A tyrosine on a loop of the target, a MIP18 family-like domain-containing protein from Thermoproteota, lay at the centre of the binding site, where both helices of a 75-residue minibinder met its ring. Two prolines followed it in the loop, and target helices on either side offered a mixture of nonpolar and polar side chains.

Target sequence: MSSEDVKKKIIDLLKTVYDPEIPINIYDLGLVYNIEVEGNTINVTLGLTTPFCPMAFMVVQQAEHILKQSFPDKEIKVNLDLERIWNPQMMTEEGRRLFKILYGYDPAEKTA

Starting binder sequence: SEREIARLRRRIRRVSRKMRGVMRAIAEVLEKSEGEDPETQKAFDALLDVLQENQKQMQEILEKLVAAEEELQNQ

Backbone model:
């Protein structure tokens, strides 16, 4: 399995992990900042929609859990980037579309 | 239909509340434990399984919502 095939599978798995405050998966929220596959190690860097969120550990734990289930022989490292502040423009097109369907507006449009 | 979309939105809110409750329960298990005893591990694993089931429900509902919204736009 190539490094790019592994990355694609990782993205698909992370699309099953949802933010509890915004019911959109963390990939479409733009919270997956980096995925590195280095030999037998998978490194994933995640962001937060809310700074200092006490549920941040739950998102990390869920991502780690899902990746370990799919790659039991690999070392899985999931880390948070606490320096980047999430904004709605970081969402994928699908994330913005879902947000608009859920809440009636596109949050990445500048409002004023 | 608009009725279908409204029903799906209500279901999403219910599942979101369930997920937040499970995540809060996970946080409490992690705060109250030293992390390695077998009873804590069983509780943690069980809660993660419940969360995964809720996430599958959310994914299914969102797929139906997107389809219903596309159908309304193409009417």
């Amino acid at each position: 399995m190539s490094s790019e095939d592994v990355k694609k599978k990782i993205i698909d798995l992370l699309k099953t992990v949802y933010d509890p405050e915004i019911p959109i998966n963390i990939y479409d929220l733009g919270l997956v900042y980096n995925i590195e596959v280095e030999g037998n190690t998978i490194n994933v860097t995640l962001g937060l929609t809310t700074p200092f969120c006490p549920m941040a550990f739950m998102v990390v734990q869920q991502a780690e859990h899902i990746l370990k289930q799919s790659f039991p022989d690999k070392e899985i490292k999931v880390n948070l980037d606490l320096e980047r502040i999430w904004n709605p423009q970081m969402m994928t097109e699908e994330g913005r579309r879902l947000f608009k369907i859920l809440y009636g507006y596109d949050p990445a449009e500048k409002t004023a | 239909s608009e009725r279908e979309i409204a029903r799906l939105r209500r279901r999403i809110r219910r599942v979101s509340r369930k997920m937040r409750g499970v995540m809060r329960a996970i946080a409490e298990v992690l705060e109250k434990s030293e992390g390695e005893d077998p009873e804590t591990q069983k509780a943690f694993d069980a809660l993660l399984d419940v969360l995964q089931e809720n996430q599958k429900q959310m994914q299914e509902i969102l797929e139906k919502l997107v389809a219903a919204e596309e159908e309304l736009q193409n009417q």

All structures and effects on binding were computed predictions, and none was measured. Each mutant carried substitutions in the binder and was compared with its parent, the best design up to that point.

## Mutant 1: L51E and E69Y

With L51E and E69Y, the binder was predicted to grip the target better. Both helix 2 positions kept their partners, E51 lying against target Q62 and Y69 against target I101, although binder Q55 lost its hydrogen bond to target Q62. An aromatic ring plausibly suited the nonpolar isoleucine better than a carboxylate had, but the substitutions were not separated. Both were carried forward.

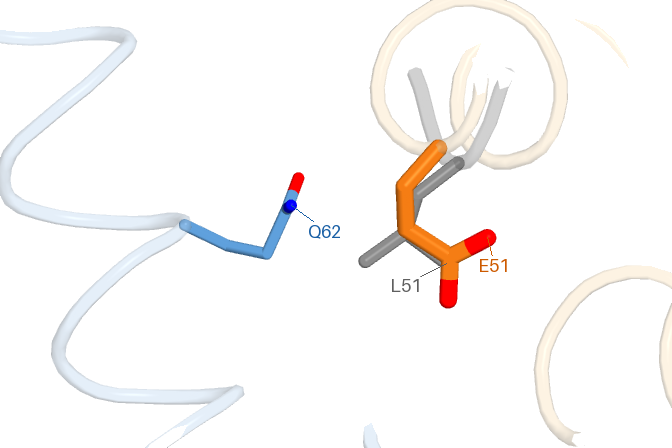
L51E beside target Q62, with the old side chain in gray, the new one in orange and the target residue in blue. These views use one predicted model apiece and draw its polar contacts as dashes; the text follows the consensus of the predictions, so the two can differ.

## Mutant 2: Q55S and E70D

For Q55S and E70D, predicted binding was higher. Binder Q55, on helix 2, had rested against target Y18 and Q62. The smaller serine stayed beside Y18 and formed a hydrogen bond to the backbone of target T16, while binder D70 preserved the salt bridge to target R97. The new bond offered a possible explanation, though the gain belonged to the pair. This mutant became the parent.

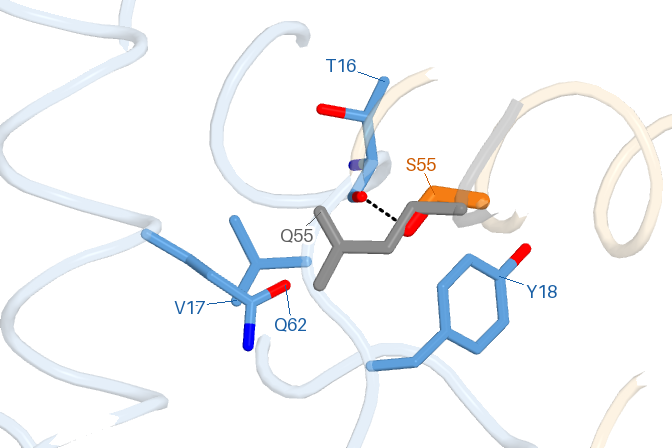
Q55S with target T16, V17, Y18 and Q62.

## Mutant 3: L48M

The computed outcome of L48M was an improvement in engagement of the target. Methionine met the same target residues as leucine, Q61, Q62 and H65, and its flexible, unbranched chain may have fitted that helical surface more comfortably. Among several shifts elsewhere, binder R20 gained a hydrogen bond to the backbone of target P20, and binder D49 lost one to target H65. M48 was retained.

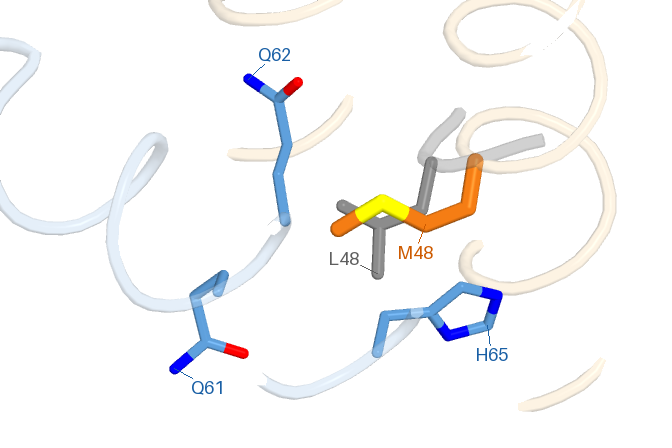
L48M with target Q61, Q62 and H65.

## Mutant 4: M23W and M58F

With M23W and M58F, modelled binding went down sharply. Binder M23, on helix 1, had sat among target P20, M55 and M58, and tryptophan also reached target V59 and Q62. Binder F58 still met target Y18 and P23. However, binder I12 and R20 lost interactions with the target loop, suggesting that the bulkier rings displaced helix 1. The parent was kept.

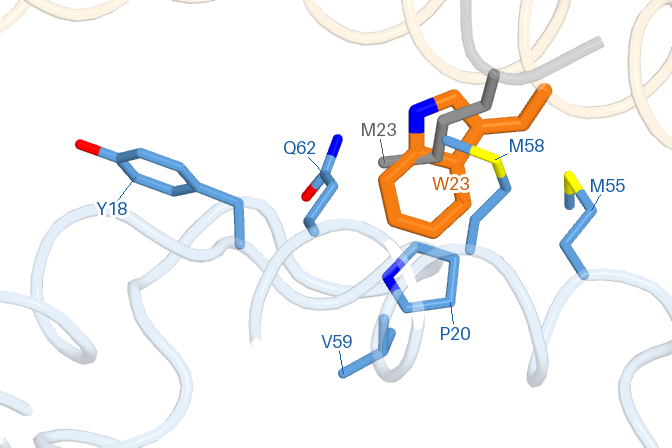
M23W among target Y18, P20, M55, M58, V59 and Q62.

## Mutant 5: F44Y and Q52L

With F44Y and Q52L, the expected grip on the target was about the same. On helix 2, position 44 exchanged contact with target H65 for a hydrogen bond to target Q61. Position 52 made the opposite trade, giving up its hydrogen bond to target Q69 for nonpolar contact with target I66. These changes may have offset each other, and neither was adopted.

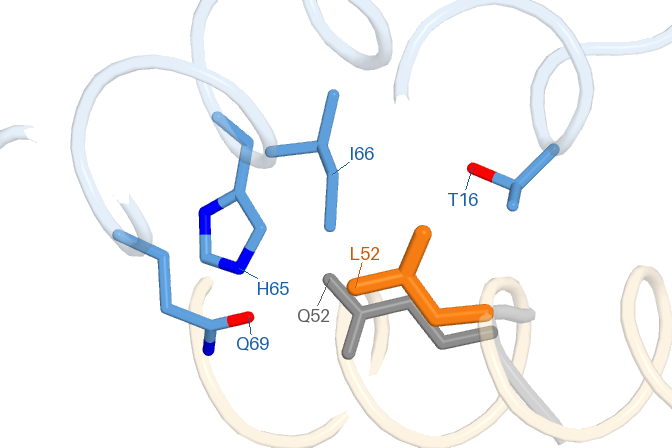
Q52L near target T16, H65, I66 and Q69.

## Mutant 6: M19L and L65V

For M19L and L65V, computed binding was lower. Leucine at binder position 19 maintained the contact with target Y18. On helix 2, binder L65 had spanned target I101 and L102, whereas the shorter valine reached only I101. Poorer coverage of this hydrophobic patch, or valine's weaker preference for helices, could explain the loss, although M19L may have contributed. Both were discarded.

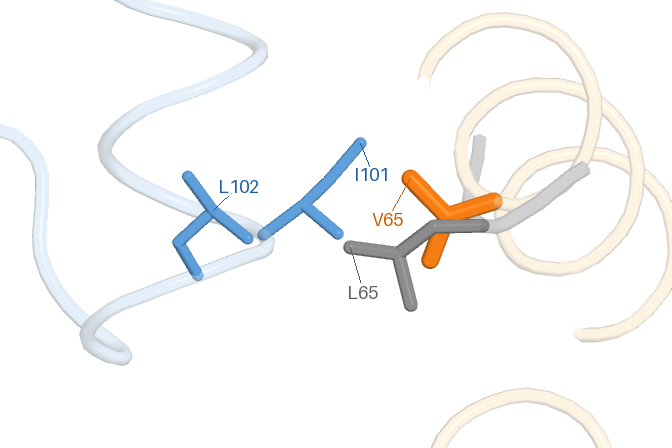
L65V beside target I101 and L102.

## Mutant 7: E51L

The predicted outcome of E51L was essentially no change in engagement. Glutamate now only grazed target Q62, and the restored leucine lay more fully against it. This indifference suggested that position 51 contributed little, and hinted that E69Y had mattered more in the first mutant, although the surrounding sequence had since changed. The parent retained E51.

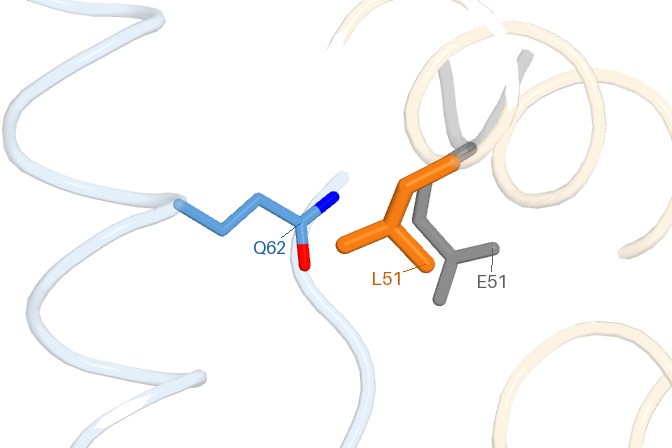
E51L beside target Q62.

## Mutant 8: M48F and S55H

With M48F and S55H, predicted binding went down. Binder F48 kept methionine's partners, target Q61, Q62 and H65. Binder H55 formed hydrogen bonds to the backbone of both target T16 and Y18 and reached target V17 and Q62. These added contacts did not explain the loss, though two rigid rings may have fitted less easily beneath helix 2. The parent was unchanged.

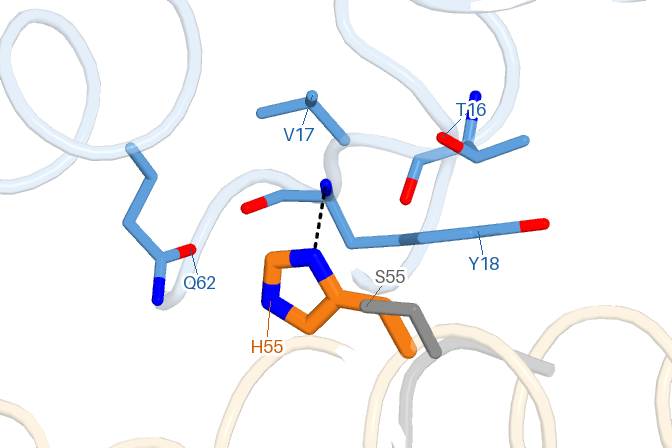
S55H with target T16, V17, Y18 and Q62.

## Mutant 9: S16T and E51Q

With S16T and E51Q, the modelled binder held the target about as well as before. On helix 1, threonine, like serine, only skimmed the target loop around P20. Binder Q51 gained a hydrogen bond to target Q62, while binder R20 and R24 lost side-chain contact with target P20 and M55, respectively. A surface hydrogen bond competes with water, which may have limited its value. Neither substitution was kept.

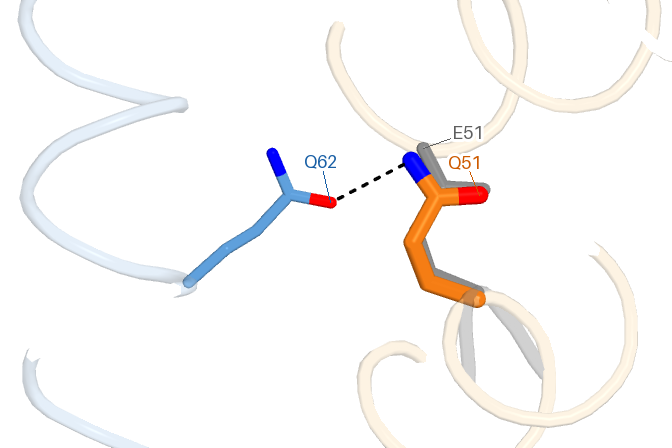
E51Q beside target Q62.

## Mutant 10: A27R and M58W

For A27R and M58W, predicted binding was far lower. The complex could not be modelled reliably, so the new contacts were unknown. In the parent, binder A27 lay at the edge of target F57 and M58, and binder M58 rested on target Y18 and P23. A long charged chain beside the first patch, an oversized ring on the second, or both may have disrupted the fit. The mutant was set aside.

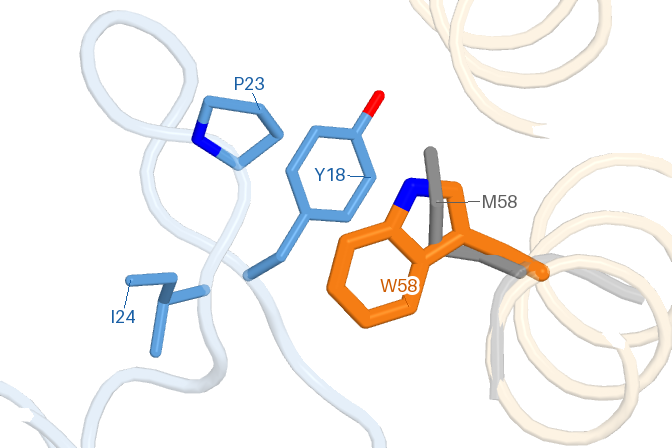
M58W with target Y18, P23 and I24.

## Mutant 11: R9A and I12E

The computed outcome of R9A and I12E was a loss of engagement. Alanine removed the hydrogen bond from binder position 9, early in helix 1, to the backbone of target I101. Binder E12 still touched target P23 and L102, but placed a charge on a nonpolar surface that isoleucine had covered. Either change could have been costly, and neither was carried forward.

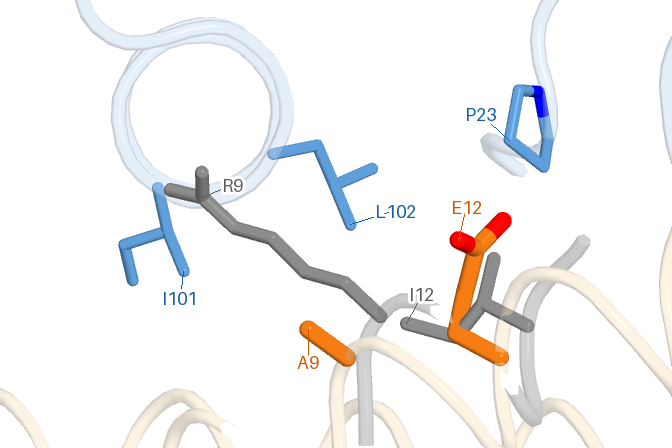
I12E and R9A with target P23, I101 and L102.

## Mutant 12: D45H, M48H and Y69S

With D45H, M48H and Y69S, modelled binding stayed put. Along helix 2, H45 made fuller contact with target H65 than aspartate had, H48 kept methionine's partners, and S69 still touched target I101. Binder M48 and Y69 therefore appeared replaceable in this combination, although a gain at one position could have hidden a loss at another. The parent was retained.

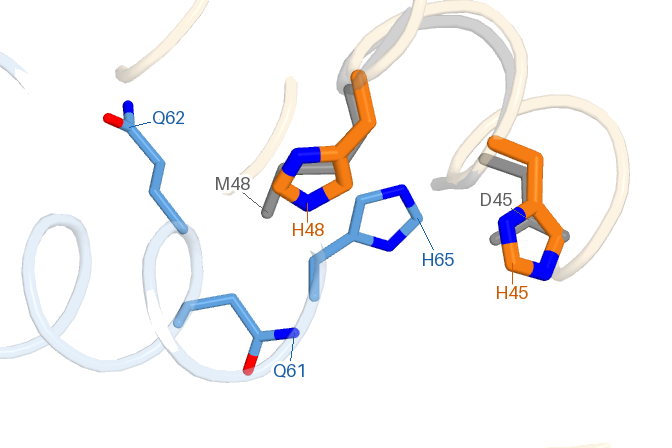
M48H and D45H with target Q61, Q62 and H65.

## Mutant 13: R9K and Q52N

With R9K and Q52N, the predicted grip was much the same. Lysine, also long and positively charged, preserved arginine's hydrogen bond to the backbone of target I101. The shorter amide at binder position 52 bonded to target Q62 instead of Q69. Each side chain thus seemed to do an equivalent job, and the parent stood.

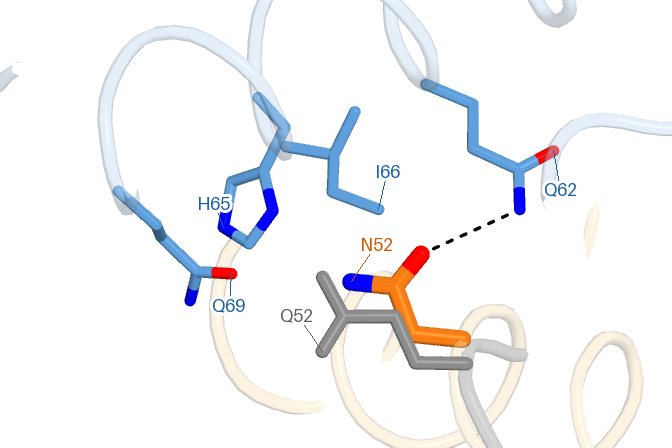
Q52N near target Q62, H65, I66 and Q69.

## Mutant 14: M23H, I26L and E51V

For M23H, I26L and E51V, expected binding was lower. Binder H23 stayed against target M55 and M58 and gained a hydrogen bond to target Q62, but lost methionine's contact with target P20. Binder L26 still met target M58, and V51 lay against target Q62. A polar ring in a largely nonpolar hollow was a plausible cause, though it was not tested alone. All three were dropped.

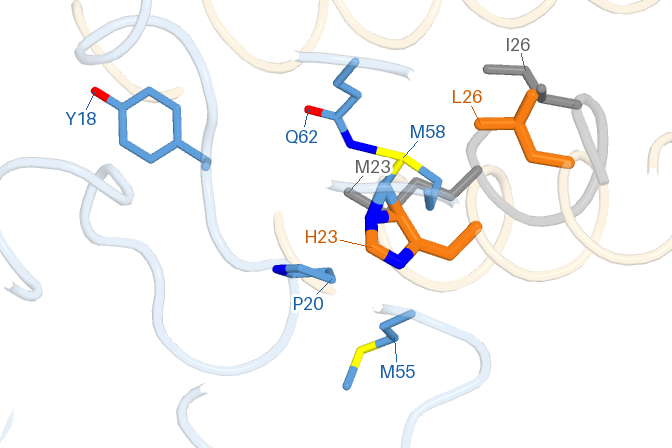
M23H and I26L among target Y18, P20, M55, M58 and Q62.

## Mutant 15: R9K, S16L and A27I

The predicted outcome of R9K, S16L and A27I was improved engagement. Where serine and alanine on helix 1 had scarcely reached the target, L16 now covered target P20, E21 and P23, and I27 leaned on target M58. Binder K9 bonded to the backbone of both target I101 and L102. Because R9K had already appeared in a neutral mutant, the added hydrophobic contact was the likelier source of the gain, though no substitution was isolated. This mutant became the parent.

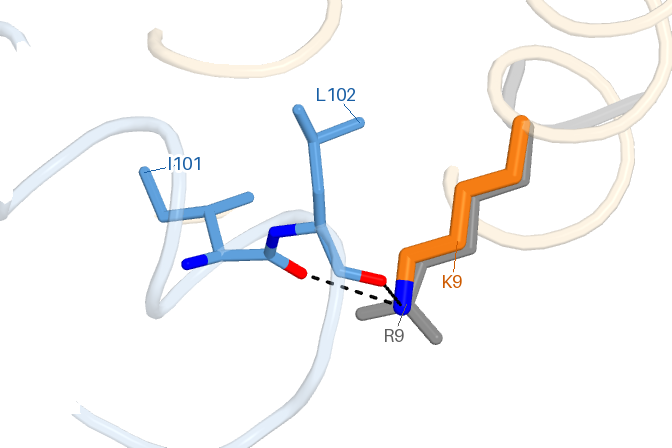
R9K beside target I101 and L102.

## Mutant 16: R13M and F44Y

With R13M and F44Y, computed binding stayed level. Binder R13 had made no lasting contact, and methionine only brushed target P23. The hydroxyl of binder Y44 again formed a hydrogen bond to target Q61, where phenylalanine had been marginal, and again no net benefit followed. Both positions appeared peripheral, and neither substitution was adopted.

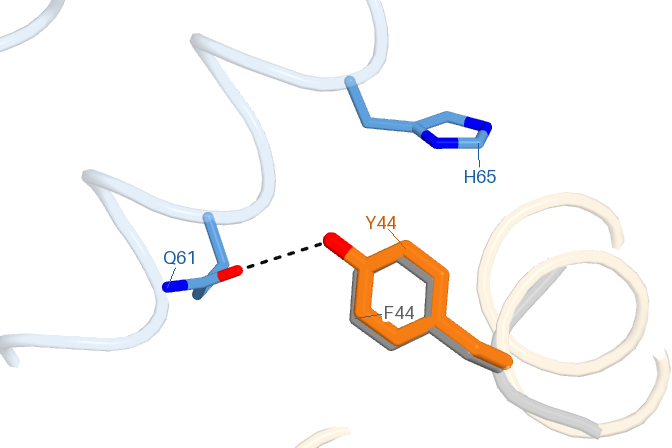
F44Y with target Q61 and H65.

## Mutant 17: E51L and Q52N

With E51L and Q52N, the binder was expected to grip the target about equally well. Binder L51 settled against target Q62, and N52 replaced glutamine's hydrogen bond to target Q69 with bonds to target Q62 and H65. As before, this stretch of helix 2 seemed to accept alternative contacts without favoring any. The parent was kept.

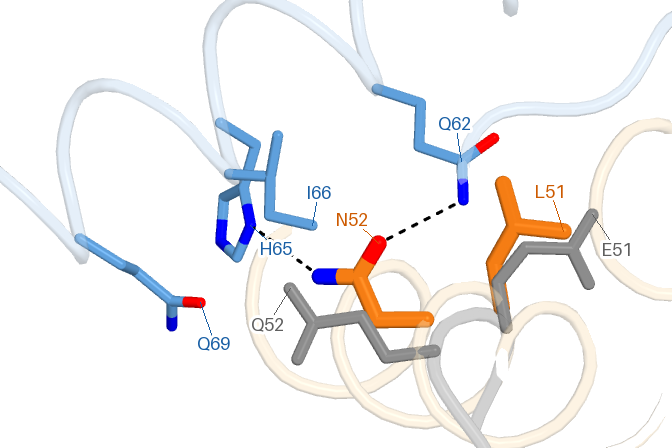
Q52N and E51L near target Q62, H65, I66 and Q69.

## Mutant 18: M19I and G35P

For M19I and G35P, predicted binding was steady. The branched isoleucine at binder position 19 made only slight contact with target Y18, on which methionine had rested, suggesting that close contact here was dispensable. Position 35, in the loop between the binder's helices, had no persistent target contact as either glycine or proline. Neither substitution was retained.

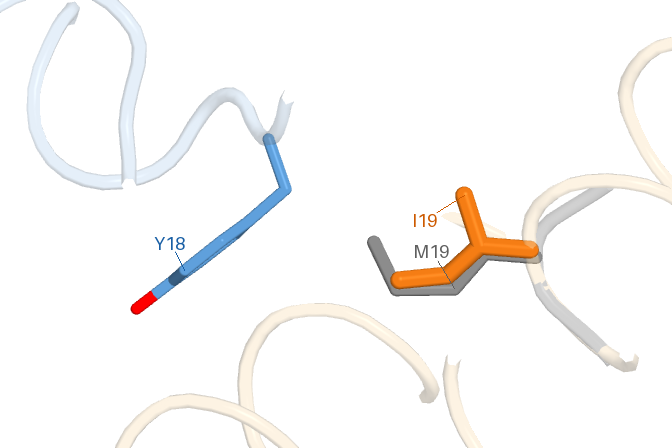
M19I beside target Y18.

## What the target favored

The best design overall was mutant 15, which was predicted to bind far better than the starting binder and had a confidently modelled interface. It carried R9K, S16L, A27I, L48M, L51E, Q55S, E69Y and E70D.

Final binder sequence: SEREIARLKRRIRRVLRKMRGVMRAIIEVLEKSEGEDPETQKAFDALMDVEQENSKQMQEILEKLVAAYDELQNQ

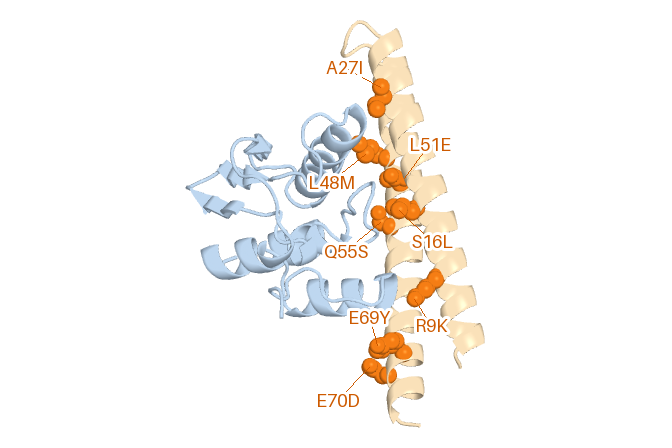
The whole final complex, with the target in pale blue, the binder in pale orange and side chains that differ from the start as orange spheres.

The predictions favored medium-sized hydrophobic side chains around the target's Y18–P23 loop and the nearby target M55 and M58. Binder I12, L16, M23, I26 and I27 supplied these from helix 1, and binder M58 and L62 from helix 2. Toward one end of the site, a flexible methionine at binder position 48 suited target Q61, Q62 and H65 better than leucine. Toward the other, binder L65 and Y69 covered the patch formed by target I101 and L102.

The favored polar residues on the binder were a lysine or arginine at position 9 to reach the backbone of target I101, a small serine at 55 to bond to the backbone of target T16, and an acid at 70 opposite target R97. Binder positions 44, 51 and 52 tolerated alternatives. Most of these preferences were inferred from combined substitutions. With that caution, the predictions argued against bulky rings at binder positions 23, 55 and 58, charged or polar groups at 12, 23 and 27, and shortened side chains at 9 and 65.